User: The target is a coenzyme Q-binding protein COQ10 START domain-containing protein from Spirochaetota.

Target sequence: MKYLFFILLLPIISCKATYQNNILINTSVENLFAAVSDYEKFPMYVPEFHQEVKIISTNRAGKDVQFYNMFFWGKFKIESTYLVSEFKKNEYIRLENLSQYGITEFKFEKIDANMSKYILINHVKAPSFIRKNLFKSYDKELIALKAYCESNFK

Starting minibinder: QSEDELEDAFDILEDYLEEYAAISDTEAYLVLHEDGSFTIYFKDDDDDAPLPPEVEQALQILRQAMQQ

Computed backbone of the complex, before any changes:
Amino acid sequence: MKYLFFILLLPIISCKATYQNNILINTSVENLFAAVSDYEKFPMYVPEFHQEVKIISTNRAGKDVQFYNMFFWGKFKIESTYLVSEFKKNEYIRLENLSQYGITEFKFEKIDANMSKYILINHVKAPSFIRKNLFKSYDKELIALKAYCESNFK
Amino acid sequence: QSEDELEDAFDILEDYLEEYAAISDTEAYLVLHEDGSFTIYFKDDDDDAPLPPEVEQALQILRQAMQQ
């Protein structure tokens, strides 16, 4: 009885949801794009959630790059491989998670020569209490990226 | 219910890993691998070490939830 009840609820519990948020960053769109597309540096500026990122594909830039990512959240660690499925220089990057369901979109809008809008979109499938914590971590990643770019680029 | 049970399972595992790490002066993590499997990693110990029954039950709950 209890076991059958859990089986019937699993698809309902793990629902797809979309995070979307944006932040204004006092840097050029070229510098912002360069920071976000330098995947192996994510642990350097977002060390709170990224332990390791390693490019594993032969190509190191552009479409079809694949990289390993170890994400952590407290005592919980998640290993994934991502594929860069779309890449438009200074405009857009799309990542597909090859290990679990997940799609990440980075959008870049030039406001002026020294100000950009960064838009983060994450499509996830997880229970609601996990999604709540993931969405909080995504907000912190936006703030961390802003701080990194404004401190290191002009 | 099932979400509450999943949340309770995560809490049991997190509490165990924190207590283990403090008592043993080491690091311990719950890892979700690329193939969807869960393991408990102990930095200085064998990953196959016996677990308390309630921790084992919590881990089984998570494993079932990750099956599609």

Expert: Every structure and outcome here is a computational prediction, with nothing measured in a lab.

User: What does Y29→E do to the binder?

Expert: It is predicted to destabilize the complex greatly. Y29, on the binder's first strand, lies against the target's K75 and K77, whereas the mutant has no reliable docked position. Glutamate might seem a good partner for lysines, but their long hydrocarbon stems probably favor an aromatic ring. The starting design remains the current lead.

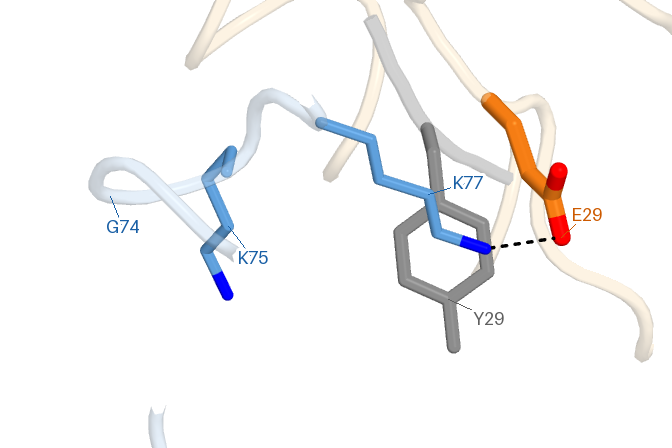
Y29→E near target G74, K75 and K77, with the old side chain gray, the new one orange and target residues blue. In every panel, a dashed line is a polar contact in that particular model; a bond that most other predictions lack is treated as absent in the text.

User: How about E5→Q, F10→I and A28→Y together?

Expert: Strong destabilization is predicted, so none is kept. In the binder's first helix, F10 nestles against target F76, F129 and I130, while E5 has no lasting contact. Strand residue A28 only grazes target K75. The mutant cannot be placed with confidence. Losing the ring or crowding the strand could be responsible, but the substitutions are not separated.

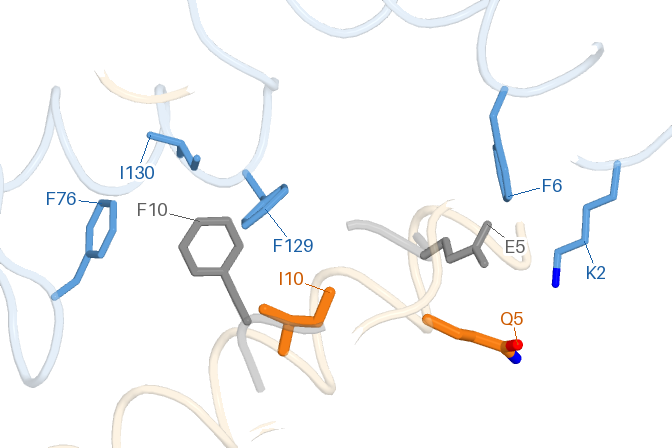
F10→I and E5→Q, overlaid on the earlier pose, with target F76, F129 and I130.

User: What happens with E14→R, L30→M and H33→K?

Expert: This mutant is predicted to stabilize the complex and becomes the current lead. Helix position 14 still leans on target K75. M30 keeps the backbone hydrogen bonds to target K75 and K77 and the packing on F76, adding packing on K75. K33 only brushes target E79 and Q100, where histidine made hydrogen bonds. Nearby, binder Y29 gains target F72, and binder E34 gains Y68. No single substitution can take the credit.

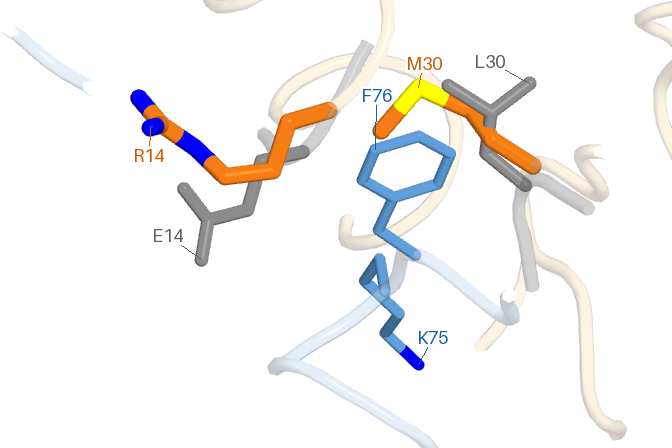
L30→M and E14→R beside target K75 and F76.

User: And Q1→V with L6→V?

Expert: The pair is predicted to destabilize the complex and is dropped. The binder's first residue skims target I13 either way. Helix position 6 trades target I13 for F129, so the shorter valine may fit this greasy patch less well, though its effect is not isolated.

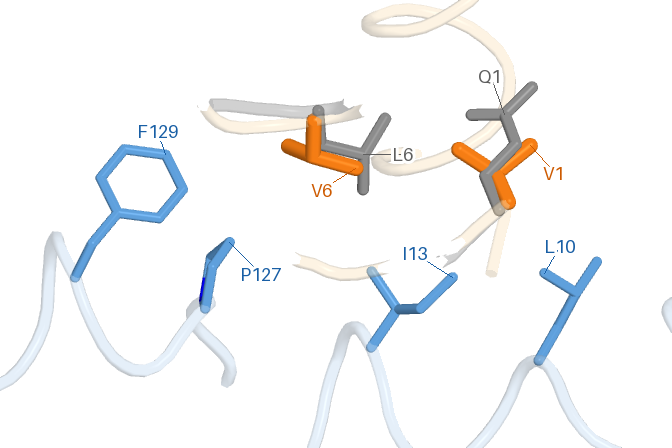
L6→V and Q1→V with target L10, I13, P127 and F129.

User: What about S2→F and F10→M?

Expert: The complex is predicted to lose stability, so the current lead stands. Position 2 gives up a faint contact with target I13. M10 reaches target W73 and F129 as well as F76, but the binder shifts and its L32 leaves F76. A flexible chain may seat the helix less well than a ring, although S2→F could also contribute.

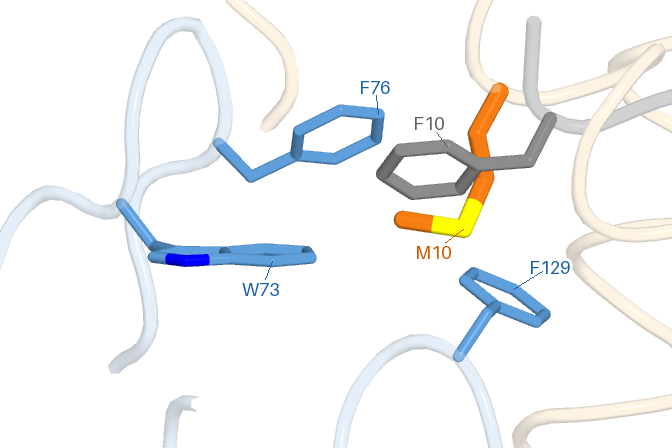
F10→M among target W73, F76 and F129.

User: What does K33→Q do alone?

Expert: It is predicted to destabilize the complex severely, and lysine stays. K33, on the first strand, hardly touches target E79 and Q100, yet the mutant has no dependable pose. The contacts do not explain this. Attraction to E79 may help, but the starting design docks with a usually uncharged histidine here.

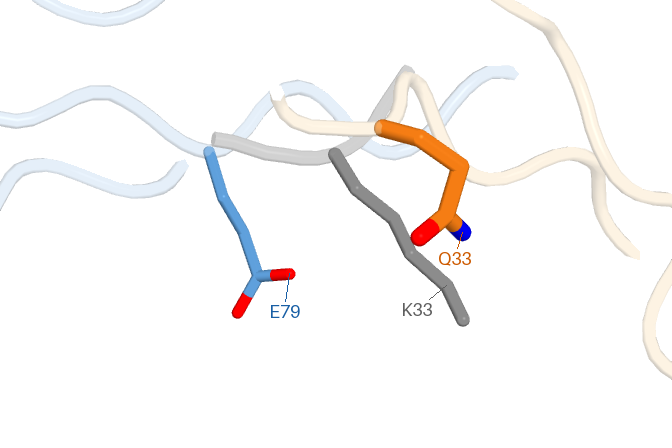
K33→Q near target E79.

User: How do E7→P and Q68→I fare?

Expert: They are predicted to destabilize the complex, and neither is retained. Position 7 still rests on target F129, and the binder's last residue goes from grazing target P11 to packing on K125. Binder E3, however, loses target P127. Proline lacks a backbone NH and may disturb the helix, though the pair leaves that uncertain.

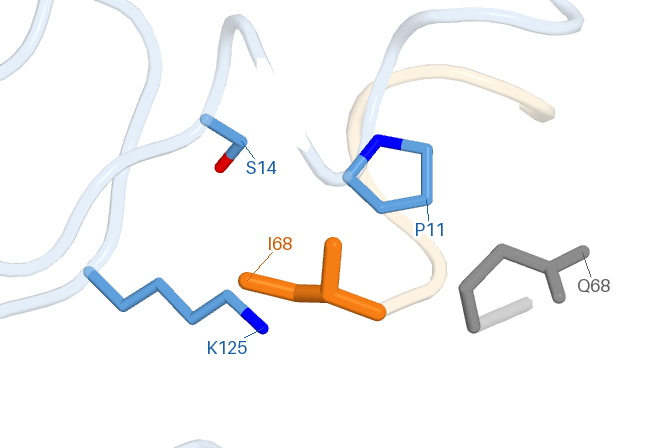
Q68→I with target P11, S14 and K125.

User: What about S24→N?

Expert: Stabilization is predicted, making this the current lead. Neither residue at this helix position holds a contact with the target. Elsewhere, binder L6, V31 and L32 gain packing on target F129, E79 and I78, respectively, while binder M30 loses its packing on K75. Any benefit is presumably indirect.

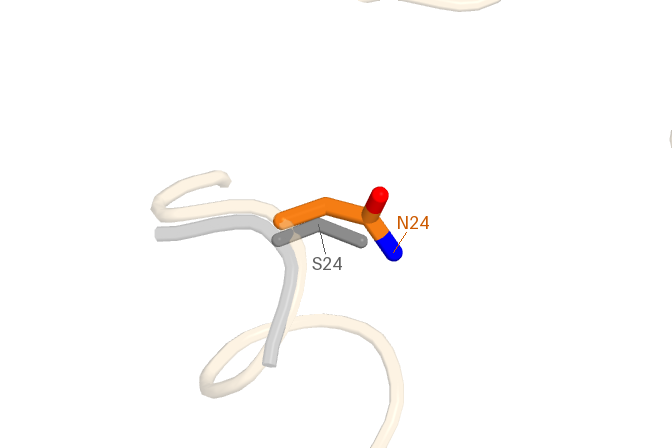
S24→N, with no target residue close enough to draw.

User: And Q1→M plus G36→R?

Expert: Predicted stability is about the same, so the current lead is unchanged. M1 finds target I13, where glutamine had no steady partner. On the second strand, R36 hydrogen-bonds to the backbone of target S99, which glycine only skimmed. Binder E34 loses backbone hydrogen bonds to target E79 and S99, perhaps offsetting those gains.

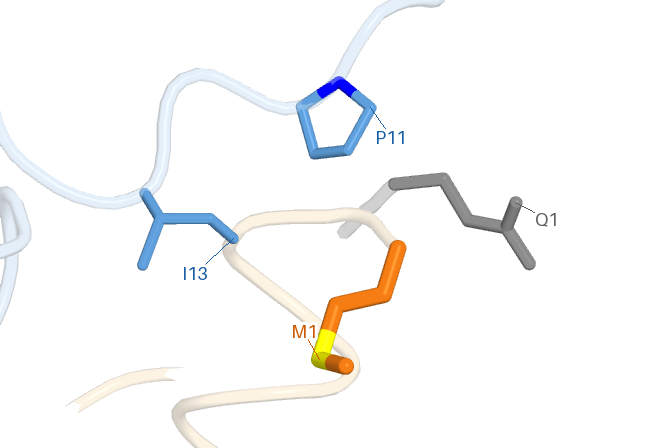
Q1→M near target P11 and I13, with the old binder overlaid on the new pose.

User: What if Q1→M comes with M30→A?

Expert: The complex is predicted to be about as stable as before, and the pair is set aside. M1 lightly touches target L9, L10 and I13. A30 preserves methionine's backbone bonds to target K75 and K77 and still meets F76, suggesting that a long side chain is unnecessary. Binder L13 and R14 gain F76, while binder L32 loses it.

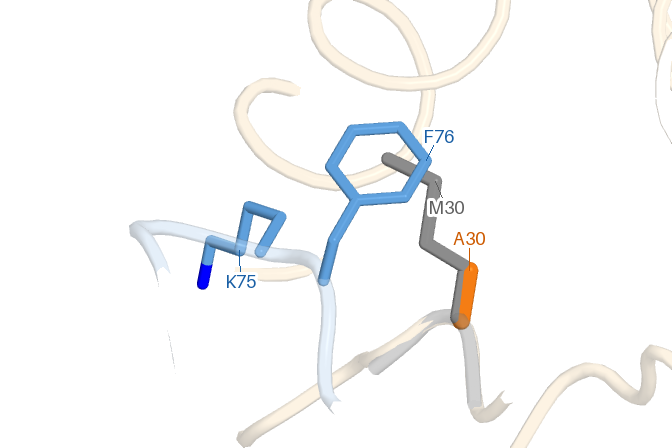
M30→A beside target K75 and F76.

User: What comes of E7→F, Y29→D and E34→Y?

Expert: A large destabilization is predicted, and all are discarded. In the current lead, E7 touches target F129, Y29 lies on F72, K75 and K77, and loop residue E34 hydrogen-bonds to E79, T81 and S99. The mutant has no trustworthy placement. Another acid replacing Y29 echoes the earlier loss, but the other substitutions may share the blame.

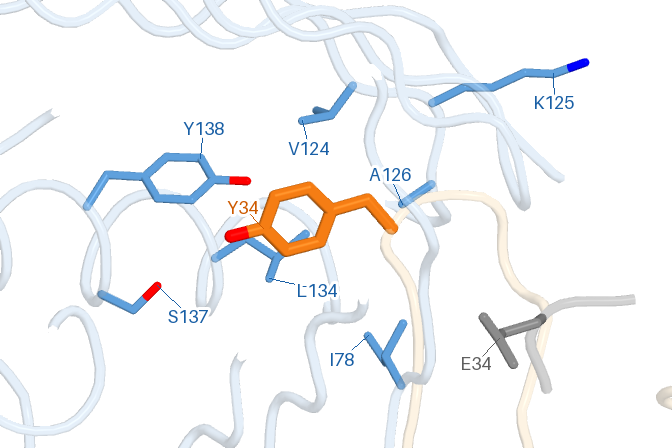
E34→Y, overlaid on the earlier pose, with target I78, V124, K125 and Y138.

User: And Q1→M by itself?

Expert: No real change in stability is predicted, so glutamine stays. Methionine adds only a glancing contact with target I13, probably too little to matter at a loose chain end.

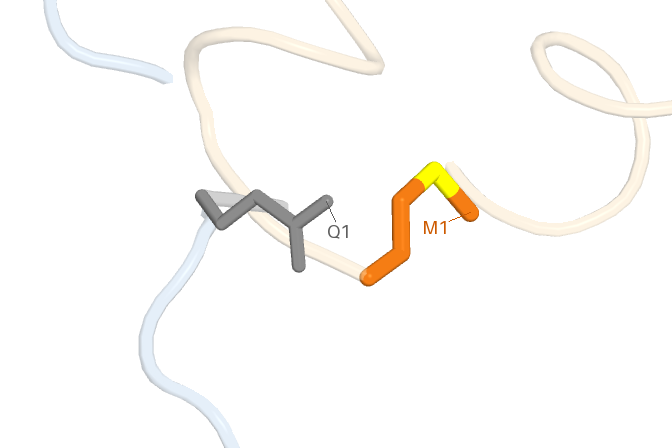
Q1→M, with the old binder overlaid on the new pose and no target residue near enough to draw.

User: What does E34→A do?

Expert: It leaves predicted stability essentially level and is not adopted. Alanine loses glutamate's hydrogen bond to target T81 and its packing on Y68 and S80, but retains backbone bonds to E79 and S99. This loop position appears to work mainly through its backbone.

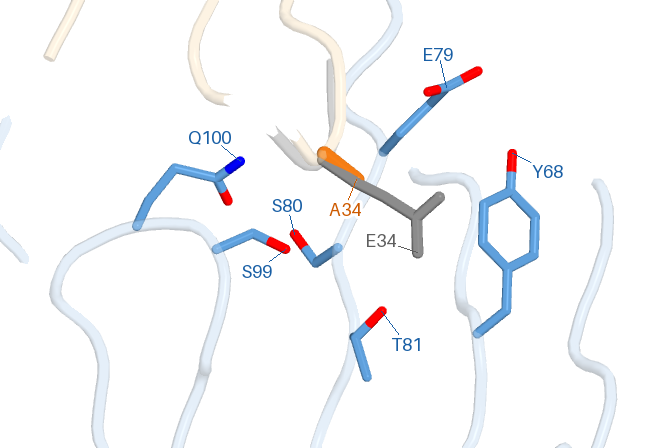
E34→A with target Y68, E79, S80, T81 and S99.

User: How about L6→K, V31→M and F38→W?

Expert: Together they are predicted to destabilize the complex markedly, so the current lead holds. K6 keeps target F129 but loses P127. M31 adds target M70 to valine's K77 and E79, and W38, on the second strand, still meets F76. Binder L32 loses F76. A charge in the greasy patch or extra bulk on the strands could be the cause.

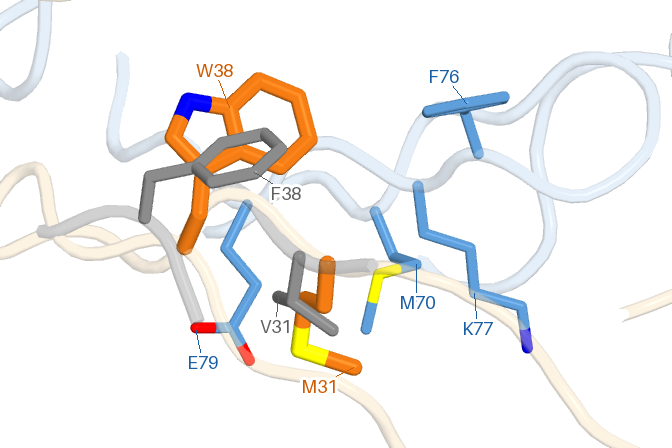
V31→M and F38→W with target M70, F76, K77 and E79.

User: What about M30→A with G36→R?

Expert: This combination is predicted to stabilize the complex and becomes the current lead. A30 keeps the strand's backbone bonds and its contact with target F76, while R36 adds a hydrogen bond to the target's S99 backbone. Binder L13 and R14 gain F76 as L32 loses it, possibly because alanine lets the helix approach. Each substitution was neutral alongside Q1→M, so the benefit may require both.

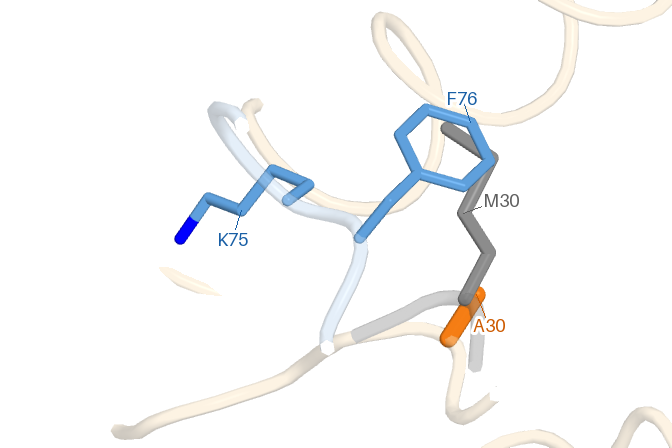
M30→A next to target K75 and F76.

User: And Q1→M with Q57→E?

Expert: Destabilization is predicted, and neither is kept. Q1 now packs on target I13, whereas M1 merely brushes it and L9 to P11. Position 57, in the second helix, has no steady target contact either way. Binder R14 loses target K75, and binder L32 loses Q100. Q1→M was neutral on an earlier design, which casts suspicion on Q57→E without proving it responsible.

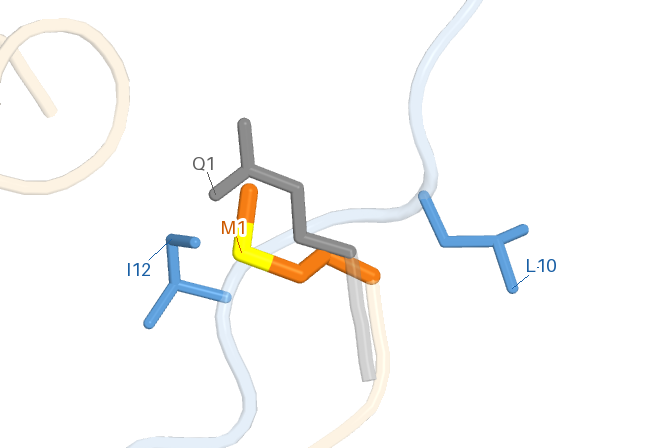
Q1→M near target L10 and I12, with the old binder overlaid on the new pose.

User: What do E7→A and R14→F do?

Expert: They are predicted to destabilize the complex substantially and are dropped. A7 still touches target F129, and F14 keeps arginine's partners, K75 and F76. However, binder F10 loses target W73, and binder L13 and A30 lose F76. The new ring may crowd its neighbors, though E7→A could matter too.

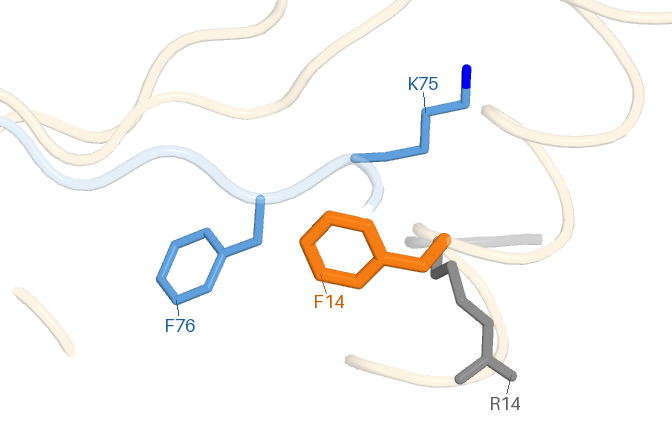
R14→F against target K75 and F76.

User: Which design is best overall?

Expert: The current lead, carrying E14→R, S24→N, L30→A, H33→K and G36→R, is predicted to form a far more stable complex than the starting design, with a confidently modelled interface.

Final sequence: QSEDELEDAFDILRDYLEEYAAINDTEAYAVLKEDRSFTIYFKDDDDDAPLPPEVEQALQILRQAMQQ

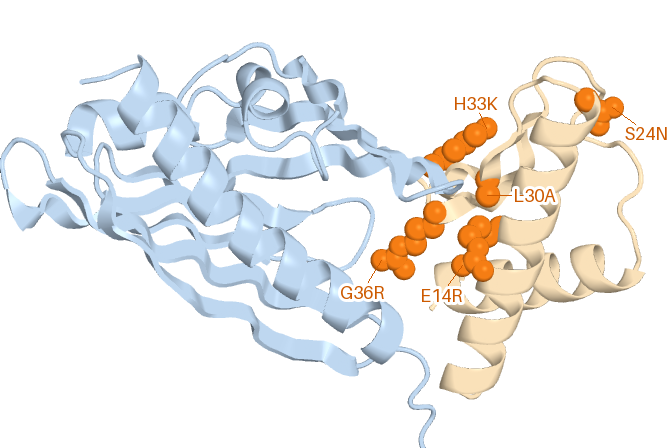
The whole final complex, with the target pale blue, the binder pale orange and side chains that differ from the start as orange spheres.

User: What does this target want from a binder?

Expert: The predictions favor a strand that pairs with target K75, K77 and E79 through the backbones of binder positions 30 and 32. Alanine suffices at 30, while 29 favors an aromatic ring against target F72, K75 and K77. Beyond that, lysine is preferred to glutamine at 33, position 34 tolerates alanine, and arginine at 36 reaches the target's S99 backbone.

They also favor hydrophobic cover for target F76 from binder F10, L13, A30 and F38, joined by R14. Along the helix, binder F10 also meets target W73 and F129, L6 rests on I13, P127 and F129, and E3 hydrogen-bonds to S128. Asparagine is favored at binder position 24 despite making no steady contact.

The clearest things to avoid are an acid at 29 and glutamine at 33. Replacing binder L6, E7 or F10, enlarging V31 or F38, and putting a ring at 14 also look unfavorable, although that evidence comes only from combined substitutions.